The target is a bacterial protein with a stress-response A/B barrel domain, and the binder is a nanobody. The site lies near the target's C-terminus, where a helical stretch leads into a strand.

Target sequence: MRYICALLLASLLAGCATTQTKQPPKENAMIVHSVFFKLKHDKGSPAETGFLEKAAGLASIPGVGNFQVLKETSPKNHFAFGLSMEFADQAAYDGYNNHPEHVAFVQDIWLNEVEDFQEIDYVPLVK

Starting nanobody: EVQLVESGGGLVQAGGSLRLSCVASGIITDSHQMAWYRQPPGNERDWVATILNVVTKYADSVKGRFTVSRDNAKNTLYLQMNSLEPEDTATYYCWDKYRKIWGQGTLVTVSS

The predicted pose of the binder on its target:
Amino acid sequence: MRYICALLLASLLAGCATTQTKQPPKENAMIVHSVFFKLKHDKGSPAETGFLEKAAGLASIPGVGNFQVLKETSPKNHFAFGLSMEFADQAAYDGYNNHPEHVAFVQDIWLNEVEDFQEIDYVPLVK
Amino acid sequence: EVQLVESGGGLVQAGGSLRLSCVASGIITDSHQMAWYRQPPGNERDWVATILNVVTKYADSVKGRFTVSRDNAKNTLYLQMNSLEPEDTATYYCWDKYRKIWGQGTLVTVSS
């Protein structure tokens, strides 16, 4: 019984250990966070540039990946700019939302200087 | 078409409390910038509080007494009003900046 159980336990443990030693969660669980916005500032003004520079600082928040500040090139809507970024999972996204630097940016900059915006979050479709 | 319906107004004595609710007939999310405004009798509509994501802001006249919050699962924005003063007497309006729509308002009367 012990040696047969040891062989069965070793097989089960090896099987369980193999299952339990799976690679970390795959990168395809990531979240793409997209924001499109129109500023109250005049086009080309120093205040417009200043906002975009402050927004670029969000890239330094832990968990933010592939951060971009974007400019619209086609006149299909009134959102002249965008932000794009990626998070490994929901916990990283929640960490960003609650991070003091993000909270301060929303309170001191965003709420004062953004006229209108929309957000869309995506996950990659498989493939 | 989404509508906002405020409730919870009424007559309250100075020093009292009220909790206002604003129920949206559509989905609200953390990305919806929403606010409370109030219009005192015979006056213009004044900003009271704003919420966007986890961030709240308040007019100086209500800081420390009022708290804005929301429950997205219930599509509801709240205004907890404490230590009410006669100067808080107004019709209170919910504003959804994302949809650019107003509620119909709820009257709050604070008596001395």
């Amino acid at each position: 019984m012990r040696y047969i159980c040891a062989l069965l336990l070793a097989s089960l443990l090896a099987g369980c250990a193999t299952t339990q030693t799976k690679q970390p969660p795959k990168e395809n669980a990531m979240i793409v966070h997209s924001v499109f916005f129109k500023l109250k500032h005049d086009k080309g003004s120093p205040a417009e540039t200043g906002f975009l520079e402050k927004a670029a600082g969000l890239a330094s928040i832990p968990g933010v990946g592939n951060f971009q500040v974007l400019k619209e090139t086609s006149p299909k809507n009134h959102f002249a700019f965008g932000l794009s970024m990626e998070f490994a999972d929901q916990a990283a996204y929640d960490g960003y939302n609650n991070h003091p630097e993000h909270v301060a940016f929303v309170q001191d900059i965003w709420l004062n200087e953004v006229e209108d915006f929309q957000e869309i979050d995506y996950v990659p479709l498989v493939k | 078409e989404v509508q906002l319906v405020e409730s919870g107004g009424g007559l309250v004595q100075a020093g009292g409390s009220l909790r206002l609710s604003c129920v949206a007939s559509g989905i609200i999310t953390d990305s919806h910038q929403m606010a409370w405004y109030r219009q005192p009798p015979g006056n213009e509509r004044d900003w009271v509080a704003t919420i966007l994501n986890v961030v709240t802001k308040y007019a100086d006249s209500v800081k420390g007494r009022f708290t804005v919050s929301r429950d997205n699962a219930k599509n509801t924005l709240y205004l907890q009003m404490n230590s009410l003063e006669p100067e808080d007497t107004a019709t209170y309006y919910c504003w959804d900046k994302y949809r650019k729509i107003w509620g119909q308002g709820t009257l709050v009367t604070v008596s001395s």

Numbering runs sequentially along each chain, without an antibody scheme. The target's helical stretch offers hydrophobic V103, V106 and L111 among polar neighbours, while its strand carries F117 amid acidic E115, D116 and E119. All structures and outcomes here come from computer predictions, and none is measured. Each trial makes one or two swaps in the best design so far, called the reference.

### Trial 1: V55I

The predicted effect of V55I on binding, judged against the reference, is a reduction. In CDR2, V55 rests against target V103, V106 and Q107. Isoleucine adds just one carbon, yet the variant cannot be placed reliably, which suggests there is little spare room.

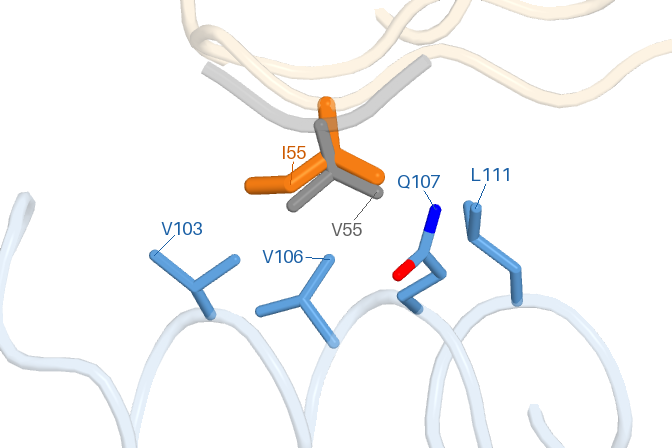
V55I beside target V103, V106, Q107 and L111, with the old side chain gray, the new one orange and target residues blue. The close-ups each come from a single predicted structure, whose polar contacts are dashed; the discussion ignores those that don't recur across predictions.

### Trial 2: L52I

Introduced into the binder, L52I gives a predicted affinity that is badly compromised. L52, also in CDR2, nestles against target V106, L111 and F117, while the variant has no dependable pose. Isoleucine is just as large and greasy but branches nearer the backbone, so shape probably matters here.

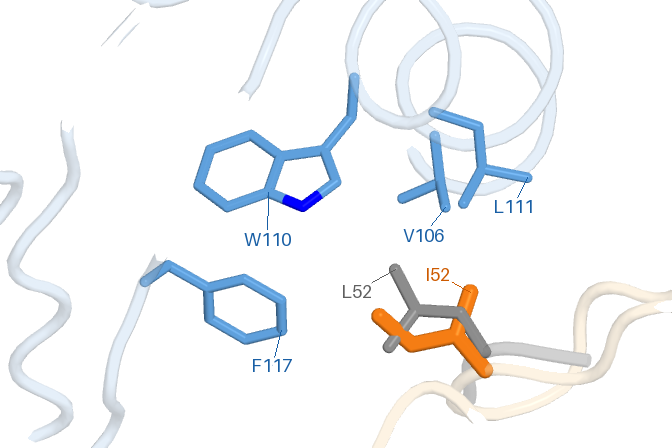
L52I beside target V106, W110, L111 and F117.

### Trial 3: S31K+T50S

For S31K+T50S, the predicted call is reduced binding. S31 in CDR1 sits against target E119, and T50 in CDR2 grazes target L111. A lysine near glutamate could form a salt bridge, but no trustworthy complex emerges, and either swap could be responsible.

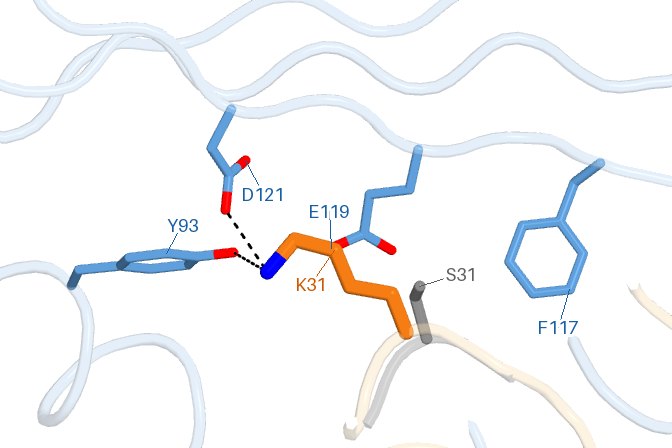
S31K with target Y93, F117, E119 and D121.

### Trial 4: S31G+Y98N

The computed effect of S31G+Y98N on binding is an improvement, and both swaps enter the reference. In CDR3, Y98 leans on target Q118, whereas the new asparagine hydrogen-bonds to the backbone of target F117. G31 only brushes target F117 and E119, and binder K57 loses its packing against target Q107. A small amide plausibly suits the strand's backbone, though the two swaps cannot be credited separately.

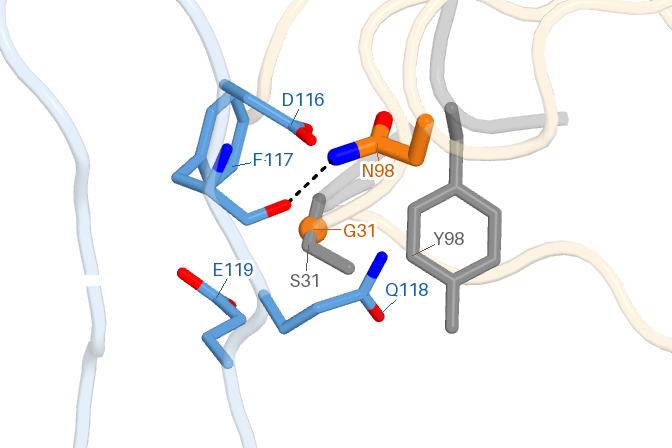
S31G+Y98N along target D116, F117, Q118 and E119.

### Trial 5: V55M

With V55M, the expected affinity falls sharply. Valine's fit against target V103, V106 and Q107 gives way to an uncertain pose. Methionine is still hydrophobic, but its long, flexible chain may match this helical surface poorly.

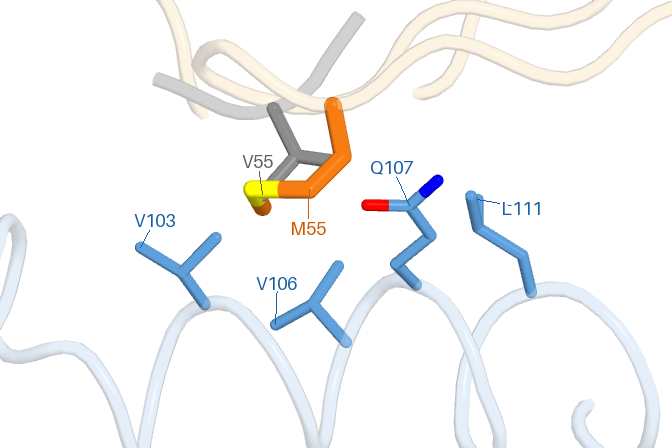
V55M facing target V103, V106, Q107 and L111.

### Trial 6: G31L+L52M

Take G31L+L52M. Predicted call: greatly reduces binding. Leucine adds bulk where G31 skims target F117 and E119, and methionine reshapes the contact with target V106, L111 and F117. Crowding or poorer packing could be at work, but the variant's placement is too uncertain to tell.

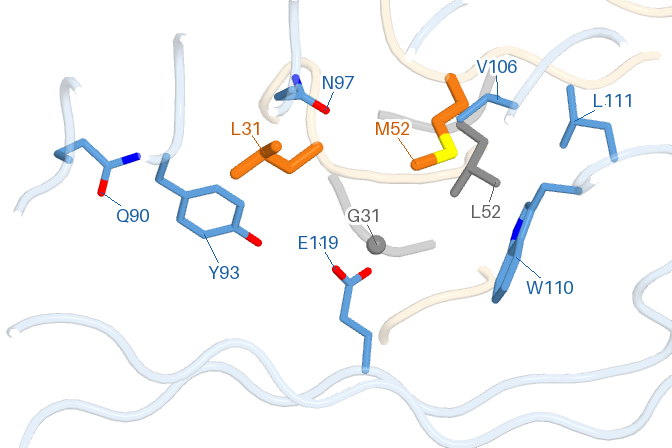
G31L+L52M with target residues including V106, L111 and E119.

### Trial 7: G31S+N98E

Against the reference, the modelled effect of G31S+N98E is a reduction in binding. The restored serine settles against target E119 again, while E98 only grazes target F117 and lacks asparagine's backbone hydrogen bond. Losing that bond, or bringing negative charge to an acidic strand, may explain the drop.

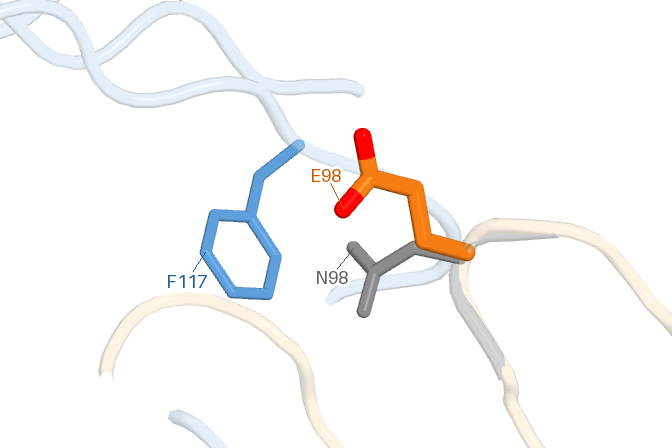
N98E near target F117, with the old binder laid onto the new pose.

### Trial 8: V54A+N98G

Introducing V54A+N98G leaves predicted affinity severely compromised. V54 in CDR2 lightly touches target N97, N98 and V103, and binder N98 bonds to the target F117 backbone. Glycine removes the amide and may loosen CDR3, although there is no reliable pose to check this against.

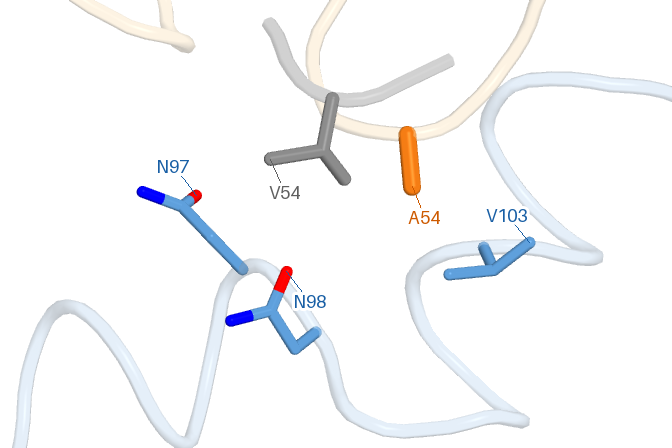
V54A beside target N97, N98 and V103.

### Trial 9: V55A+N98D

For V55A+N98D, the prediction is much weaker binding, with no settled pose. Alanine offers less surface to target V103, V106 and Q107. Aspartate keeps asparagine's shape near target F117, but its side chain is negative and cannot donate a hydrogen bond. Either change could be costly.

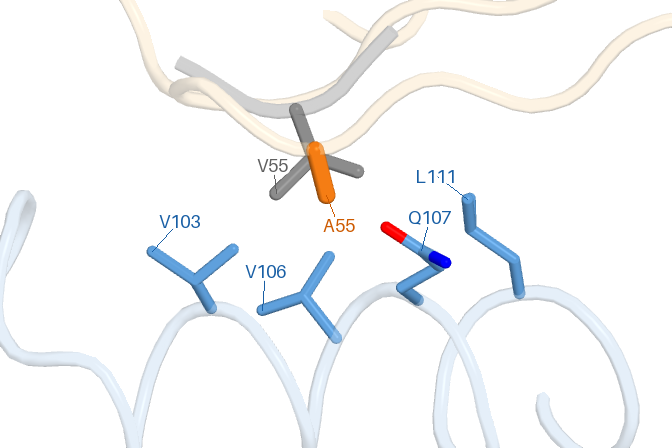
V55A facing target V103, V106, Q107 and L111.

### Trial 10: T50Y+L52I

The computed effect of T50Y+L52I on binding is a large reduction. Tyrosine puts a big ring where T50 just reaches target L111, and the complex becomes uncertain. L52I already fares badly alone, so disturbed packing against target V106, L111 and F117 may be explanation enough.

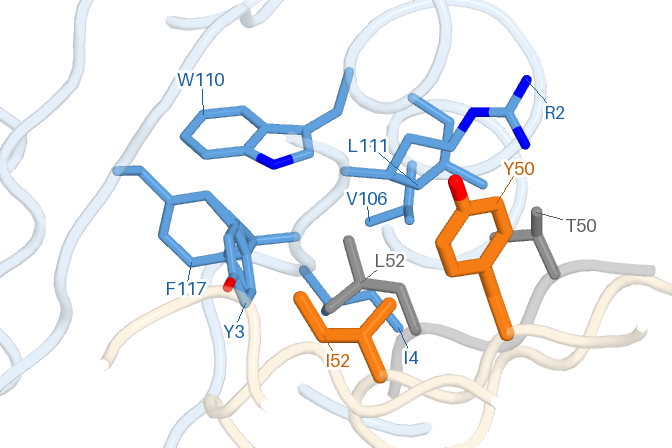
T50Y+L52I with target residues including V106, W110, L111 and F117.

### Trial 11: L52N+V55T

A binder carrying L52N+V55T has a far lower expected affinity. Both swaps roughly preserve size while adding polarity where the reference covers target V103, V106, L111 and F117. No convincing pose results, perhaps because burying polar groups against hydrocarbon costs them their water.

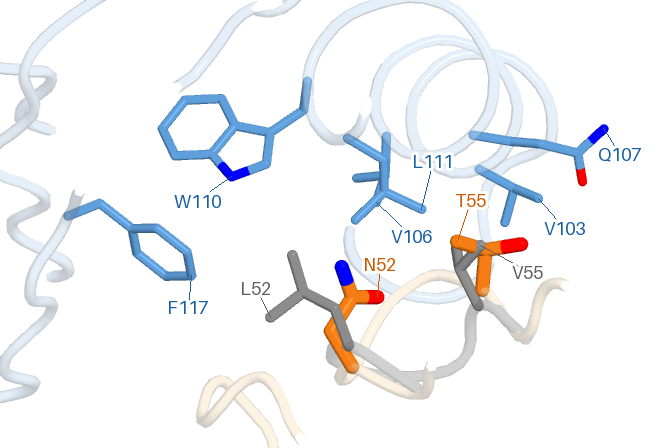
L52N+V55T laid onto the earlier design's pose, near target V103, V106, L111 and F117.

### Trial 12: L52N+N53S

Consider L52N+N53S. Predicted call: greatly reduces binding. Binder N53 only skims target N97 and H102 in the reference, so losing leucine's hydrophobic contact is the likelier cause. That remains an inference, since the variant's placement is unresolved.

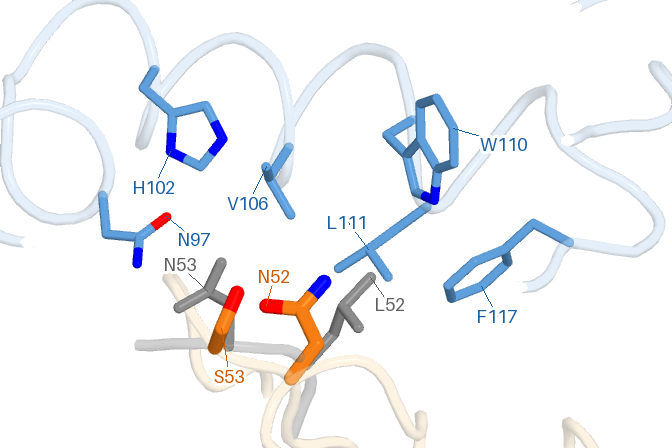
L52N+N53S laid onto the earlier design's pose, near target N97, H102, V106 and L111.

### Trial 13: N53I+V55T

The modelled effect of N53I+V55T on binding is a steep reduction, again without a dependable pose. Isoleucine replaces an amide near polar target N97 and H102, while threonine brings a hydroxyl toward target V103 and V106. Each may be mismatched to its surroundings.

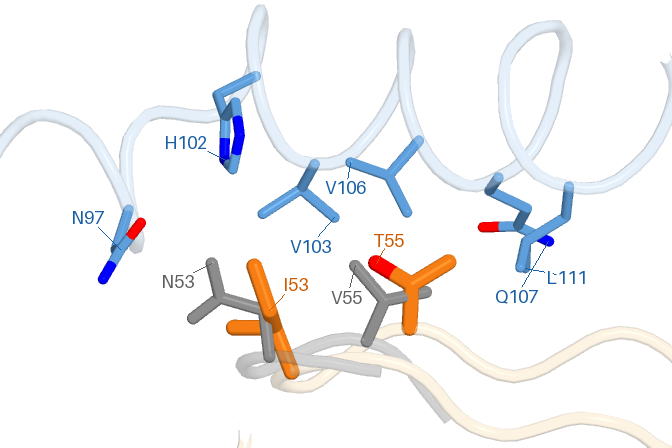
N53I+V55T with target N97, H102, V103 and V106.

### Trial 14: V54H

Introduced alone, V54H gives an improved predicted affinity and joins the reference. Valine brushes target N97, N98 and V103, whereas histidine brushes only target N98. The contacts do not explain the gain, though a more polar residue may suit this lightly contacted spot.

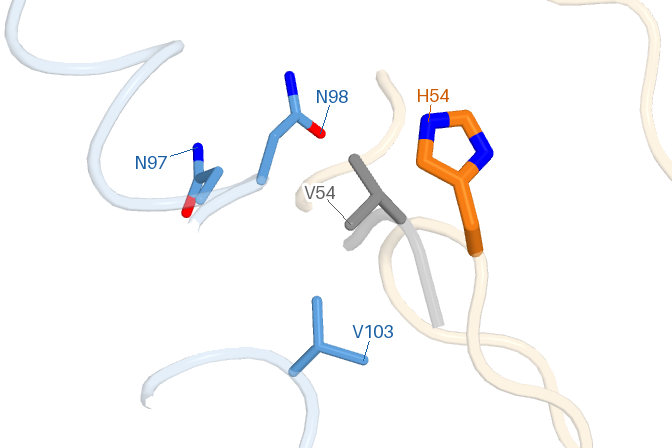
V54H beside target N97, N98 and V103.

### Trial 15: K97M+K100H

For K97M+K100H, the predicted call is far weaker binding. In CDR3, K97 hydrogen-bonds to the target E115 backbone and lies against F117, while M97 merely rests on both. K100 has a salt bridge to target D116 and a bond to the F117 backbone, while H100 makes only a hydrogen bond to D116.

Elsewhere, binder L52 and N98 gain contacts with the strand, while Q33 and N53 lose theirs with target W110 and N97, respectively. Removing positive charge opposite an acidic strand probably outweighs the gains.

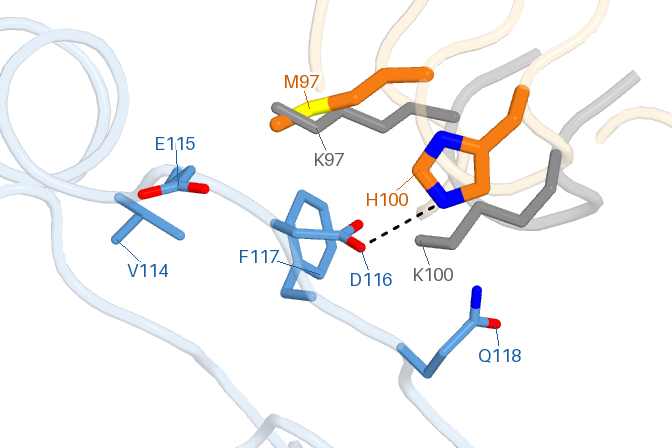
K97M+K100H along target V114, E115, D116, F117 and Q118.

### Trial 16: K97Y+N98I

The expected effect of K97Y+N98I on binding is a large reduction. Y97 keeps lysine's contact with target F117 but loses the E115 backbone bond. Binder N98 rests on target F117 in this reference, and I98 reaches E119 as well. Greasier side chains seem a poor substitute for polar ones along this strand.

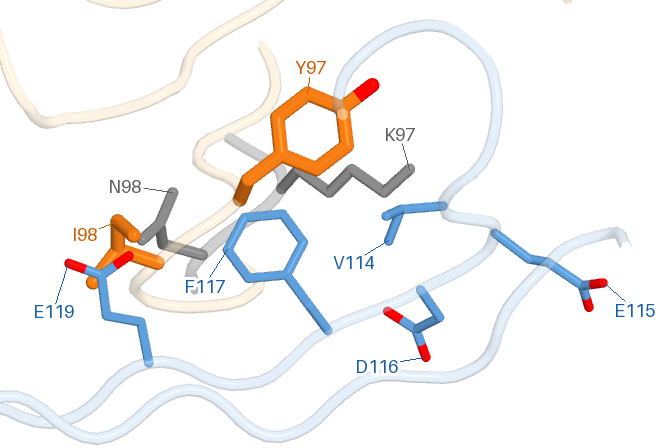
K97Y+N98I near target E115, D116, F117 and E119.

### Trial 17: V55L+K97I

With V55L+K97I, computed affinity is heavily compromised and the binder cannot be placed with confidence. Leucine enlarges the side chain facing target V106, Q107 and L111, and isoleucine removes the lysine that bonds to the target E115 backbone. Both resemble earlier unfavorable swaps.

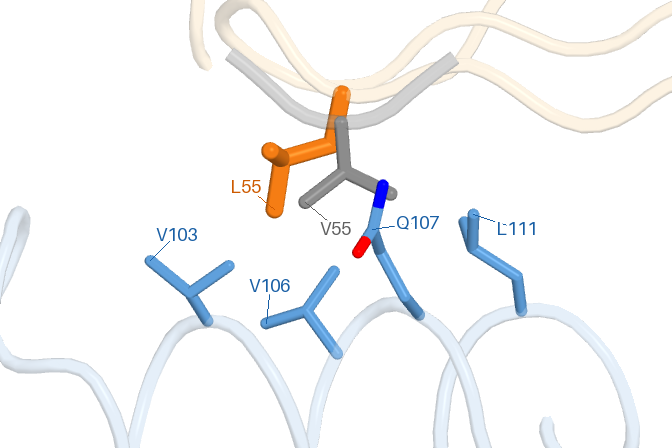
V55L facing target V103, V106, Q107 and L111.

### Trial 18: H32N+N53H

Take H32N+N53H. Predicted call: enhances binding, so both swaps are kept. Binder N53 lies against target N97, and H53 retains that contact, reaches H102 and hydrogen-bonds to E119. Position 32 in CDR1 has no consistent target contact before or after.

Binder L52 and N98 gain contacts with target F117 as K97 and K100 lose theirs. Binder H54 picks up target N97, and Q33 loses its bond to target W110. The reach of the H53 ring is an appealing explanation, but H32N could contribute indirectly.

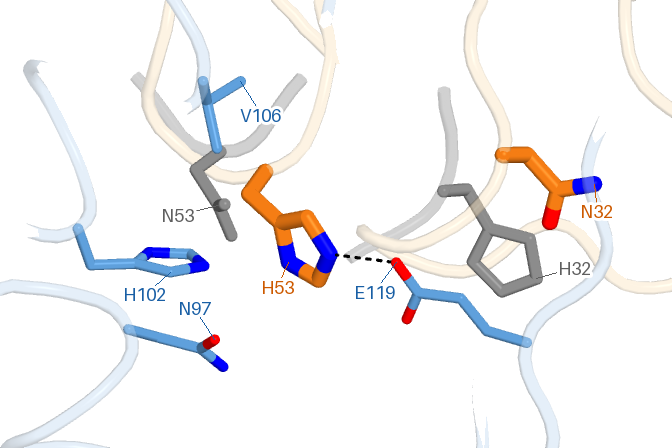
H32N+N53H with target N97, H102, V106 and E119.

### The resulting design

The best design is S31G+H32N+N53H+V54H+Y98N, predicted to bind far better than the start, with a confidently modelled interface.

Final nanobody: EVQLVESGGGLVQAGGSLRLSCVASGIITDGNQMAWYRQPPGNERDWVATILHHVTKYADSVKGRFTVSRDNAKNTLYLQMNSLEPEDTATYYCWDKNRKIWGQGTLVTVSS

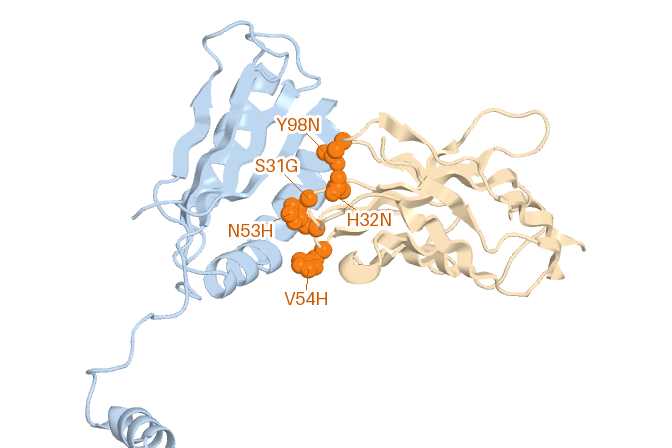
The whole final complex, with the target pale blue, the binder pale orange and side chains that differ from the start as orange spheres.

On the target's hydrophobic patch, the predictions favor closely fitted aliphatic side chains: binder L52 against V106, L111 and F117, and binder V55 against V103, V106 and Q107. Every variant altering either fares worse, even with a conservative swap. Beside that patch, they favor polar rings, with binder H53 bonding to target E119 and H54 to target N98 in the final model.

Along the acidic strand, they favor positive charge and backbone hydrogen bonds: binder K97 to the E115 backbone, N98 to the F117 backbone and K100 paired with D116. Binder Q33 and K57 also contact target L111 but remain untested. The changes to avoid, on these predictions, are reshaping or adding polarity at binder positions 52 and 55, putting an acid at 98, and giving up the CDR3 lysines, bearing in mind that much of this evidence comes from paired swaps.